A tryptophan on one of the target's helices was the landmark of this site, a broad ring with an NH that can donate a hydrogen bond. Our target was DarP, a dual-action ribosomal maturation protein from Betaproteobacteria.

Here is the target sequence: MHDTNDEFEPPSKSQKKREMKDLQSLGDQLVKLSNEHLRTLDLPERLLDAVREAKRLTSWGAISRQSQYIGKLMREVDPTPIQALLDRLQGKSDEHSAWLHLLERTRERLLADDKALQELLSKHPQADAQYLRTLIRNARKERDEQKPPKNFRTLFQSLKELMPEPELPGKSKADDTEDDDE

And here is the 64-residue minibinder we started from: MTKEEKEKLKEKIYKEYEEGLEKGKKKAEKAKKSGKIPSEEELEKAFKEFKMIFELIMANVENL

In silico complex, binder last:
Amino acid sequence: MHDTNDEFEPPSKSQKKREMKDLQSLGDQLVKLSNEHLRTLDLPERLLDAVREAKRLTSWGAISRQSQYIGKLMREVDPTPIQALLDRLQGKSDEHSAWLHLLERTRERLLADDKALQELLSKHPQADAQYLRTLIRNARKERDEQKPPKNFRTLFQSLKELMPEPELPGKSKADDTEDDDE
Amino acid sequence: MTKEEKEKLKEKIYKEYEEGLEKGKKKAEKAKKSGKIPSEEELEKAFKEFKMIFELIMANVENL
């Protein structure tokens, strides 16, 4: 409860209320999961039905009441597998974003620093050095002449092929194909 | 439901969200003046939970 209190205390009514709020949030996150991901959890039928009903609701009162009901049902399940799935999905999303940012930074370095291509080629000997050199030169020219950034975009796609997204340990690739924005 | 009906419903829900945010900000400001100050963490969590419900409703409406 108090973050300034280092003294050990047994659980209080306030801690139980906070724990119920954490289960409440976890239940709300279940409603956001796709049906595919929900199927990977071994949820009691009552909880699964309540989550499916919540997905149909469009009013504040209705979804708020259903969310509270789901929160009560959450007290009767082990939240560990649910939290683990949610953490894995969050980590996959964060890692996807980090990968895209790495590609963007690499492209920026290639355009700004002549040594960056040499470094990239040393790490990726399979790369087509002549093709990349041409893309970099043309992307710089497009920028300088304020032309459409065709080679700038092509360079990014080439980097995606050269530096593919790392696979997360232990799971599904279905979500990766939906988040392909730069 | 037609595309126009979905867009009207989304607009209505968005207005309700904005009104709820304003009410929540006024309630927090009143609590500060009366000396009942929730932590920044509690305020942030409350607004995140409100945003979560909003997002659930909007996702459900999109699937109509």

Nothing was measured; all structures and binding effects were computational predictions.

That tryptophan was W60, and the binder's helices met it with E16, Y17, F50, I53, F54 and I57. Binder helix 2 also ran past the target's D28, V31, K32 and I63, and reached the loop residue T58. A script chose the mutations, each time starting from the running best.

We began with I57L versus the starting design, and the advantage in predicted binding went to the variant. In binder helix 2, the leucine kept isoleucine's contacts with the target's T58, W60 and I63 and added S59, while binder L9 settled against T58. Moving the branch away from the backbone probably suited this surface. I57L was carried forward.

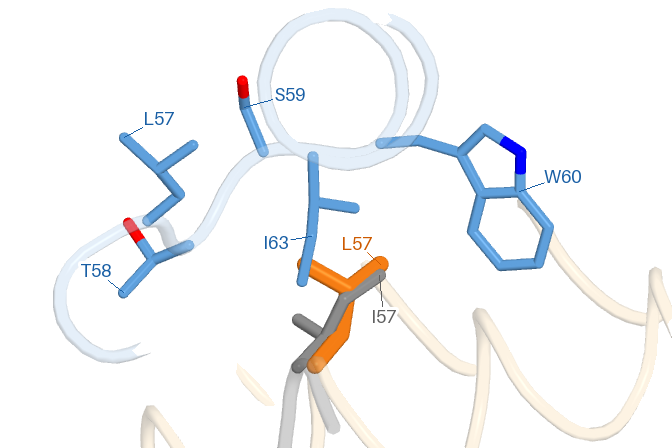
I57L beside target T58, S59, W60 and I63, with the old side chain gray, the new one orange and the target's residues blue. The close-ups each come from a single predicted structure, whose polar contacts are dashed; the text follows the consensus of the predictions, so the two can differ.

In our computational screen, I13V, M52F and L56I together were predicted to weaken binding. In helix 1, the shorter V13 only grazed the target's W60. In helix 2, F52 added target Q29, but I56 held only V31, giving up D28, K32 and I63. Those losses may have outweighed the gain.

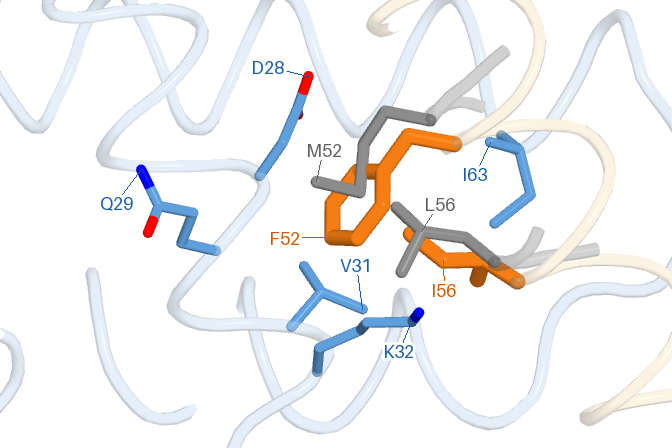
L56I and M52F near target D28, Q29, V31, K32 and I63.

The predicted affinity of the N60E variant, set against the running best, came out far behind, with no reliable bound arrangement. Near the end of helix 2, the binder's asparagine had hydrogen-bonded to the backbone of target A54, K55 and L57. Glutamate is longer and cannot donate to backbone carbonyls, a likely explanation.

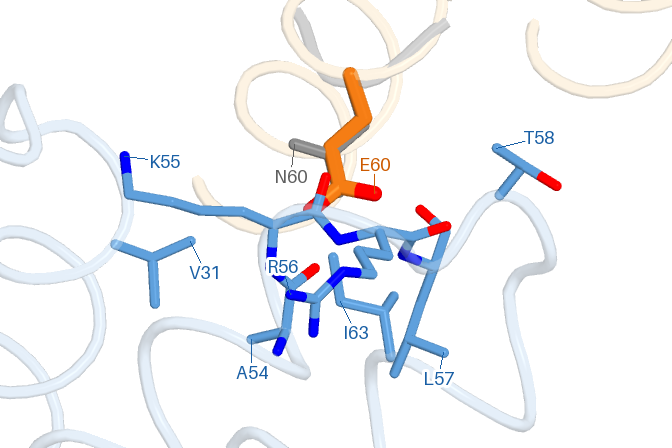
N60E, overlaid on the earlier pose, near target A54, K55, R56 and L57.

Next came E16M, F54Y and L57F, and predicted binding strongly favored the running best. All three new side chains still touched the target's W60, and F57 kept leucine's partners, but binder L9 and V61 both left target T58. Perhaps the added bulk nudged the helices away from that loop.

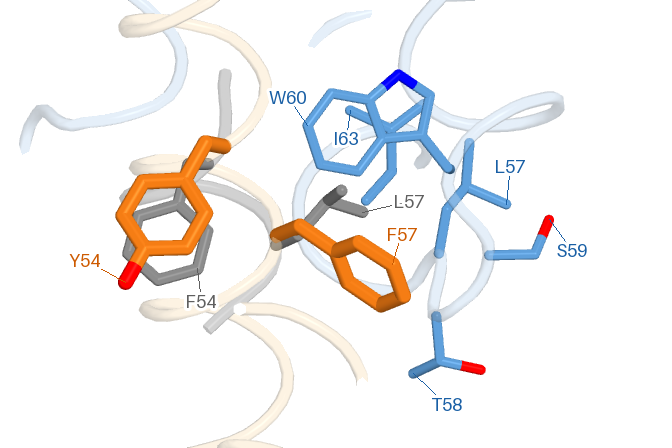
L57F and F54Y beside target T58, S59, W60 and I63.

Our screen predicted that F50L, L57M and A59I, all in helix 2, would weaken binding. L50 and M57 kept their predecessors' partners, and I59 brushed the target's K32. Elsewhere, target I63 traded binder L56 for I53, and binder E49 drew near target D28. Those like charges may have repelled, though we couldn't single out a mutation.

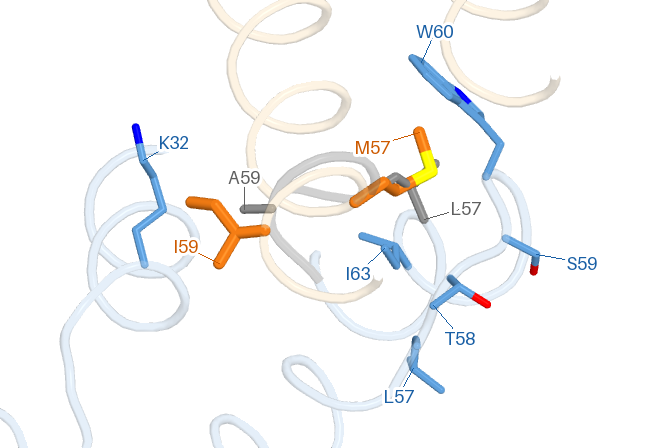
L57M and A59I with target K32, T58, S59, W60 and I63.

With G20F, I53L and A59I, computed affinity came out ahead. In helix 1, F20 put a ring against the target's W60 where glycine had made no lasting contact. L53 reached beyond W60 to target I63 and S64, and I59 lay against target K32. Burying more nonpolar surface plausibly helped, and all three entered the running best together.

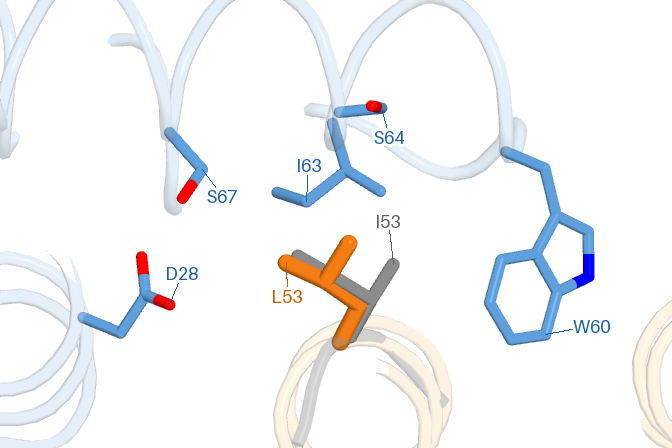
I53L among target D28, W60, I63, S64 and S67.

E55Q versus the running best was a tie in predicted binding. Neutralizing this helix 2 glutamate removed its salt bridge to target K32, while binder E49 gained a hydrogen bond to target Q24. Either the bridge contributed little or the new bond compensated. We kept E55.

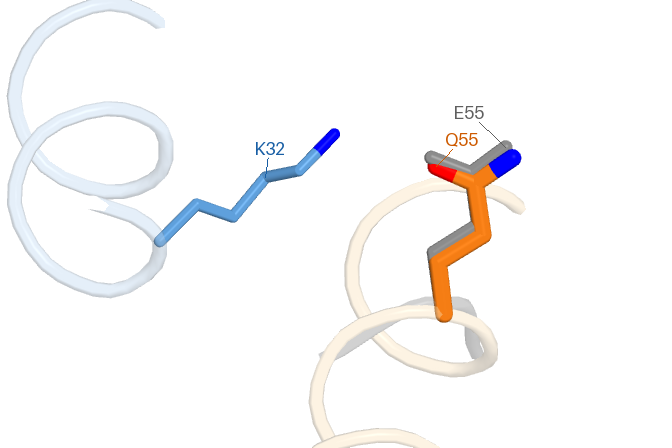
E55Q next to target K32.

The screen predicted much weaker binding for E16L, F20H and I59L, and no convincing complex emerged. Binder E16 and F20 had rested on the target's W60, and I59 on its K32. A smaller, more polar histidine might cover tryptophan less well, but any of these mutations could have been responsible.

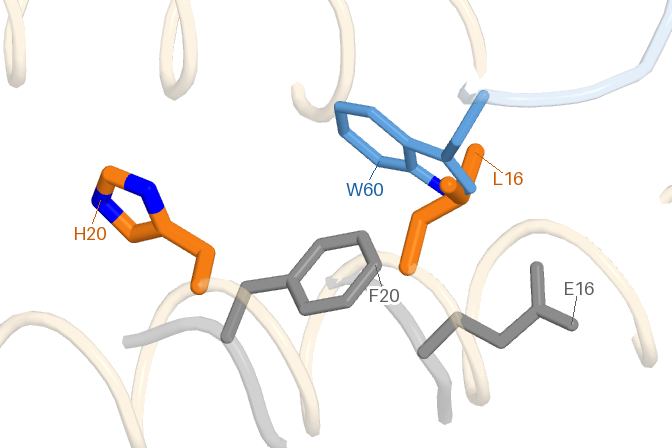
F20H and E16L, overlaid on the earlier pose, beside target W60.

The modelled affinity of the E16S, K45Q and L64F variant fell far behind. The terminal F64 gained a hold on target R56 and T58, but Q45 lost lysine's salt bridge to target D22. S16 no longer reached the target's W60, and binder I13, Y17 and F20 let go of it too. Helix 1 losing its grip was probably the larger cost.

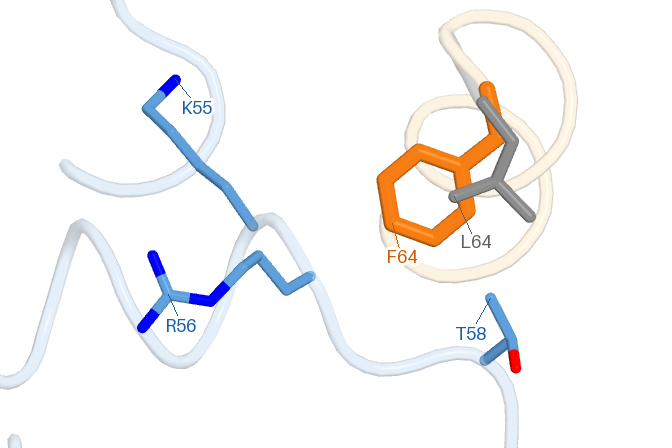
L64F near target K55, R56 and T58.

For L56F against the running best, the predicted advantage went to the running best. The ring kept target D28, V31 and K32 but missed I63, and binder E55 and I59 lost K32. As with isoleucine earlier, a different hydrophobic shape seemed to fit this spot less well than leucine.

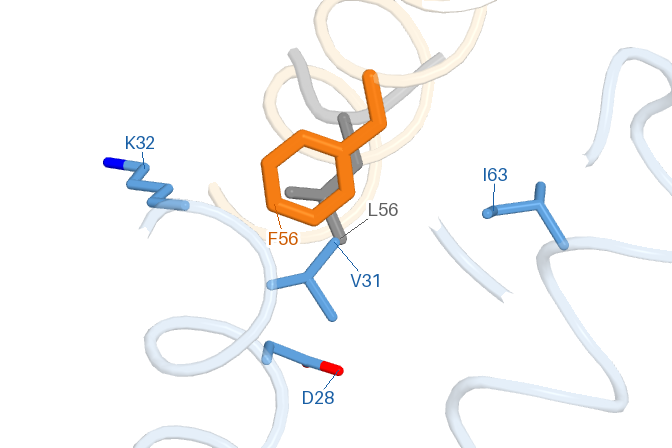
L56F among target D28, V31, K32 and I63.

Y17L, F54L and L57Y were predicted to weaken binding sharply, and the variant could not be placed on the target with confidence. All three original residues had touched the target's W60. Removing two rings while adding a bulky, polar one may have undone that cluster.

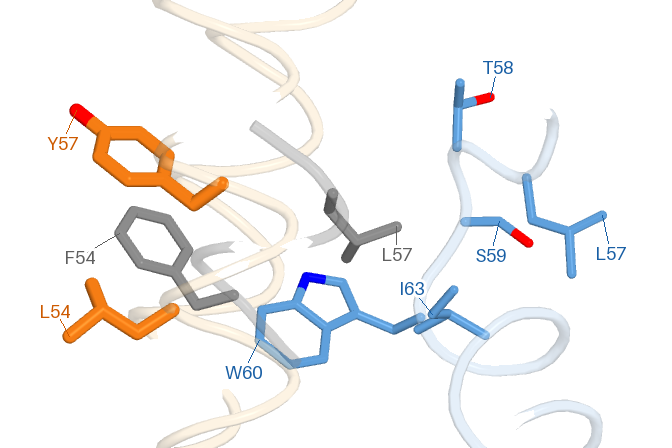
L57Y and F54L, overlaid on the earlier pose, with target T58, S59, W60 and I63.

The expected affinity of the Y14F, K30R and F50L variant came out ahead, and it became the running best. Binder positions 14 and 30, in helix 1, had no steady contact with the target before or after, and L50 touched target W60 as phenylalanine had. The contacts didn't explain the gain. With F50L and A59I now both seen in improved variants, L57M looked the likelier cause of their earlier setback.

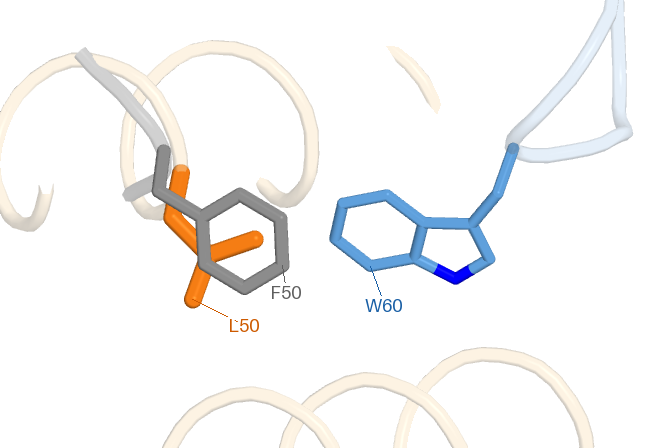
F50L beside target W60.

Then L64M versus the running best gave a predicted tie. At the binder's tip, methionine packed against target T58, which leucine had only skimmed. A contact on a probably flexible end seemed to be worth little, so L64 stayed.

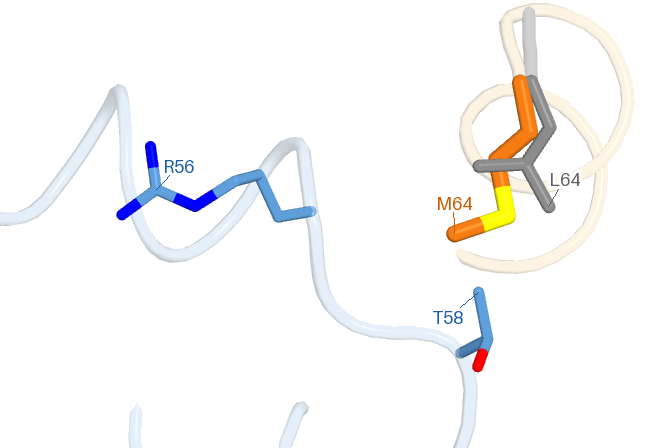
L64M near target R56 and T58.

In the screen, E41G, E49V and L57V were predicted to weaken binding greatly. G41 lost the salt bridge to target R18, and V49 the hydrogen bond to target Q24. The shorter V57 lost target S59 and W60, while in helix 1, L9 left target T58 and I13 left W60. Both polar contacts and packing suffered, and glycine may also have loosened helix 2.

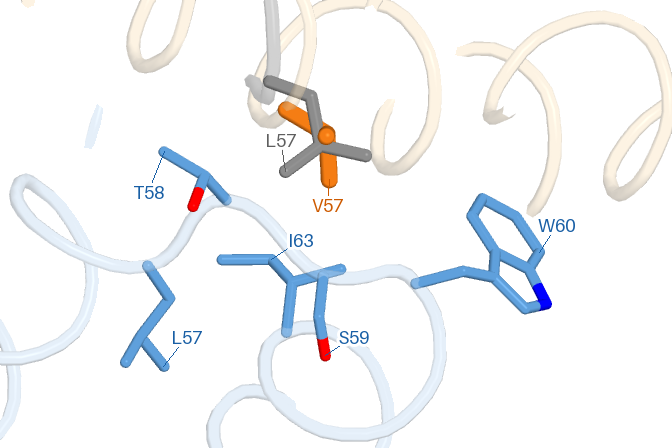
L57V beside target T58, S59, W60 and I63.

The computed affinity of the E16V, E41K and M52K variant came out far behind, with no dependable pose. Valine's side chain could not reproduce binder E16's hydrogen bond to target W60. The lysines replaced residues that had met target R18 and K32, so repulsion between positive charges was a plausible contributor.

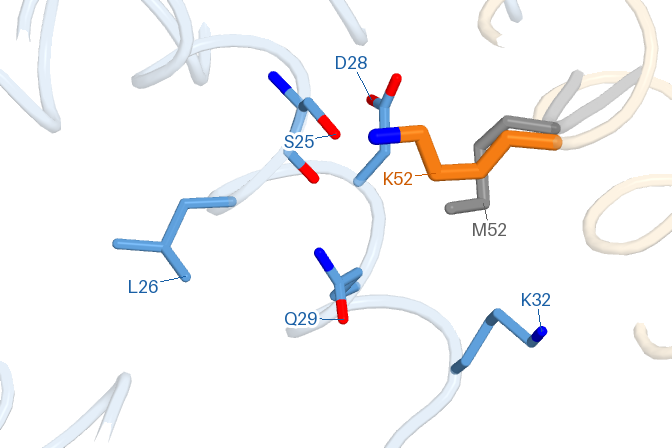
M52K, overlaid on the earlier pose, near target D28, Q29 and K32.

So the best design overall carried Y14F, G20F, K30R, F50L, I53L, I57L and A59I. It had a confidently modelled interface and was predicted to bind far better than the start.

Here is its sequence: MTKEEKEKLKEKIFKEYEEFLEKGKKKAERAKKSGKIPSEEELEKAFKELKMLFELLMINVENL

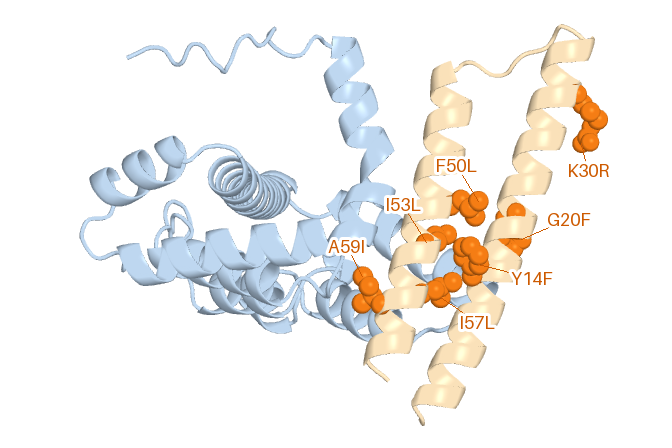
The whole final complex, with the target pale blue, the binder pale orange and side chains that differ from the start as orange spheres.

What, then, did this target want? The predictions favored enclosing its W60 from both helices, using binder I13, Y17, F20, L50, L53, F54 and L57, with E16 adding a hydrogen bond. They favored leucine at binder position 57, against the target's T58 and S59, and at 56, between its V31 and I63. They also favored asparagine at binder position 60, whose amide could bond to the target's backbone.

Farther along helix 2, the favored design paired binder E41 with target R18, K45 with D22 and E49 with Q24, and laid M52 and I59 against target K32, though none of these positions was varied alone. Binder positions 55 and 64 each tolerated a conservative swap.

The clearest things to avoid, by these predictions, were glutamate at binder position 60 and phenylalanine at 56. From the combined mutations, we could more tentatively add replacing E16, putting rings or valine at 57, and pointing lysines toward the target's R18 and K32.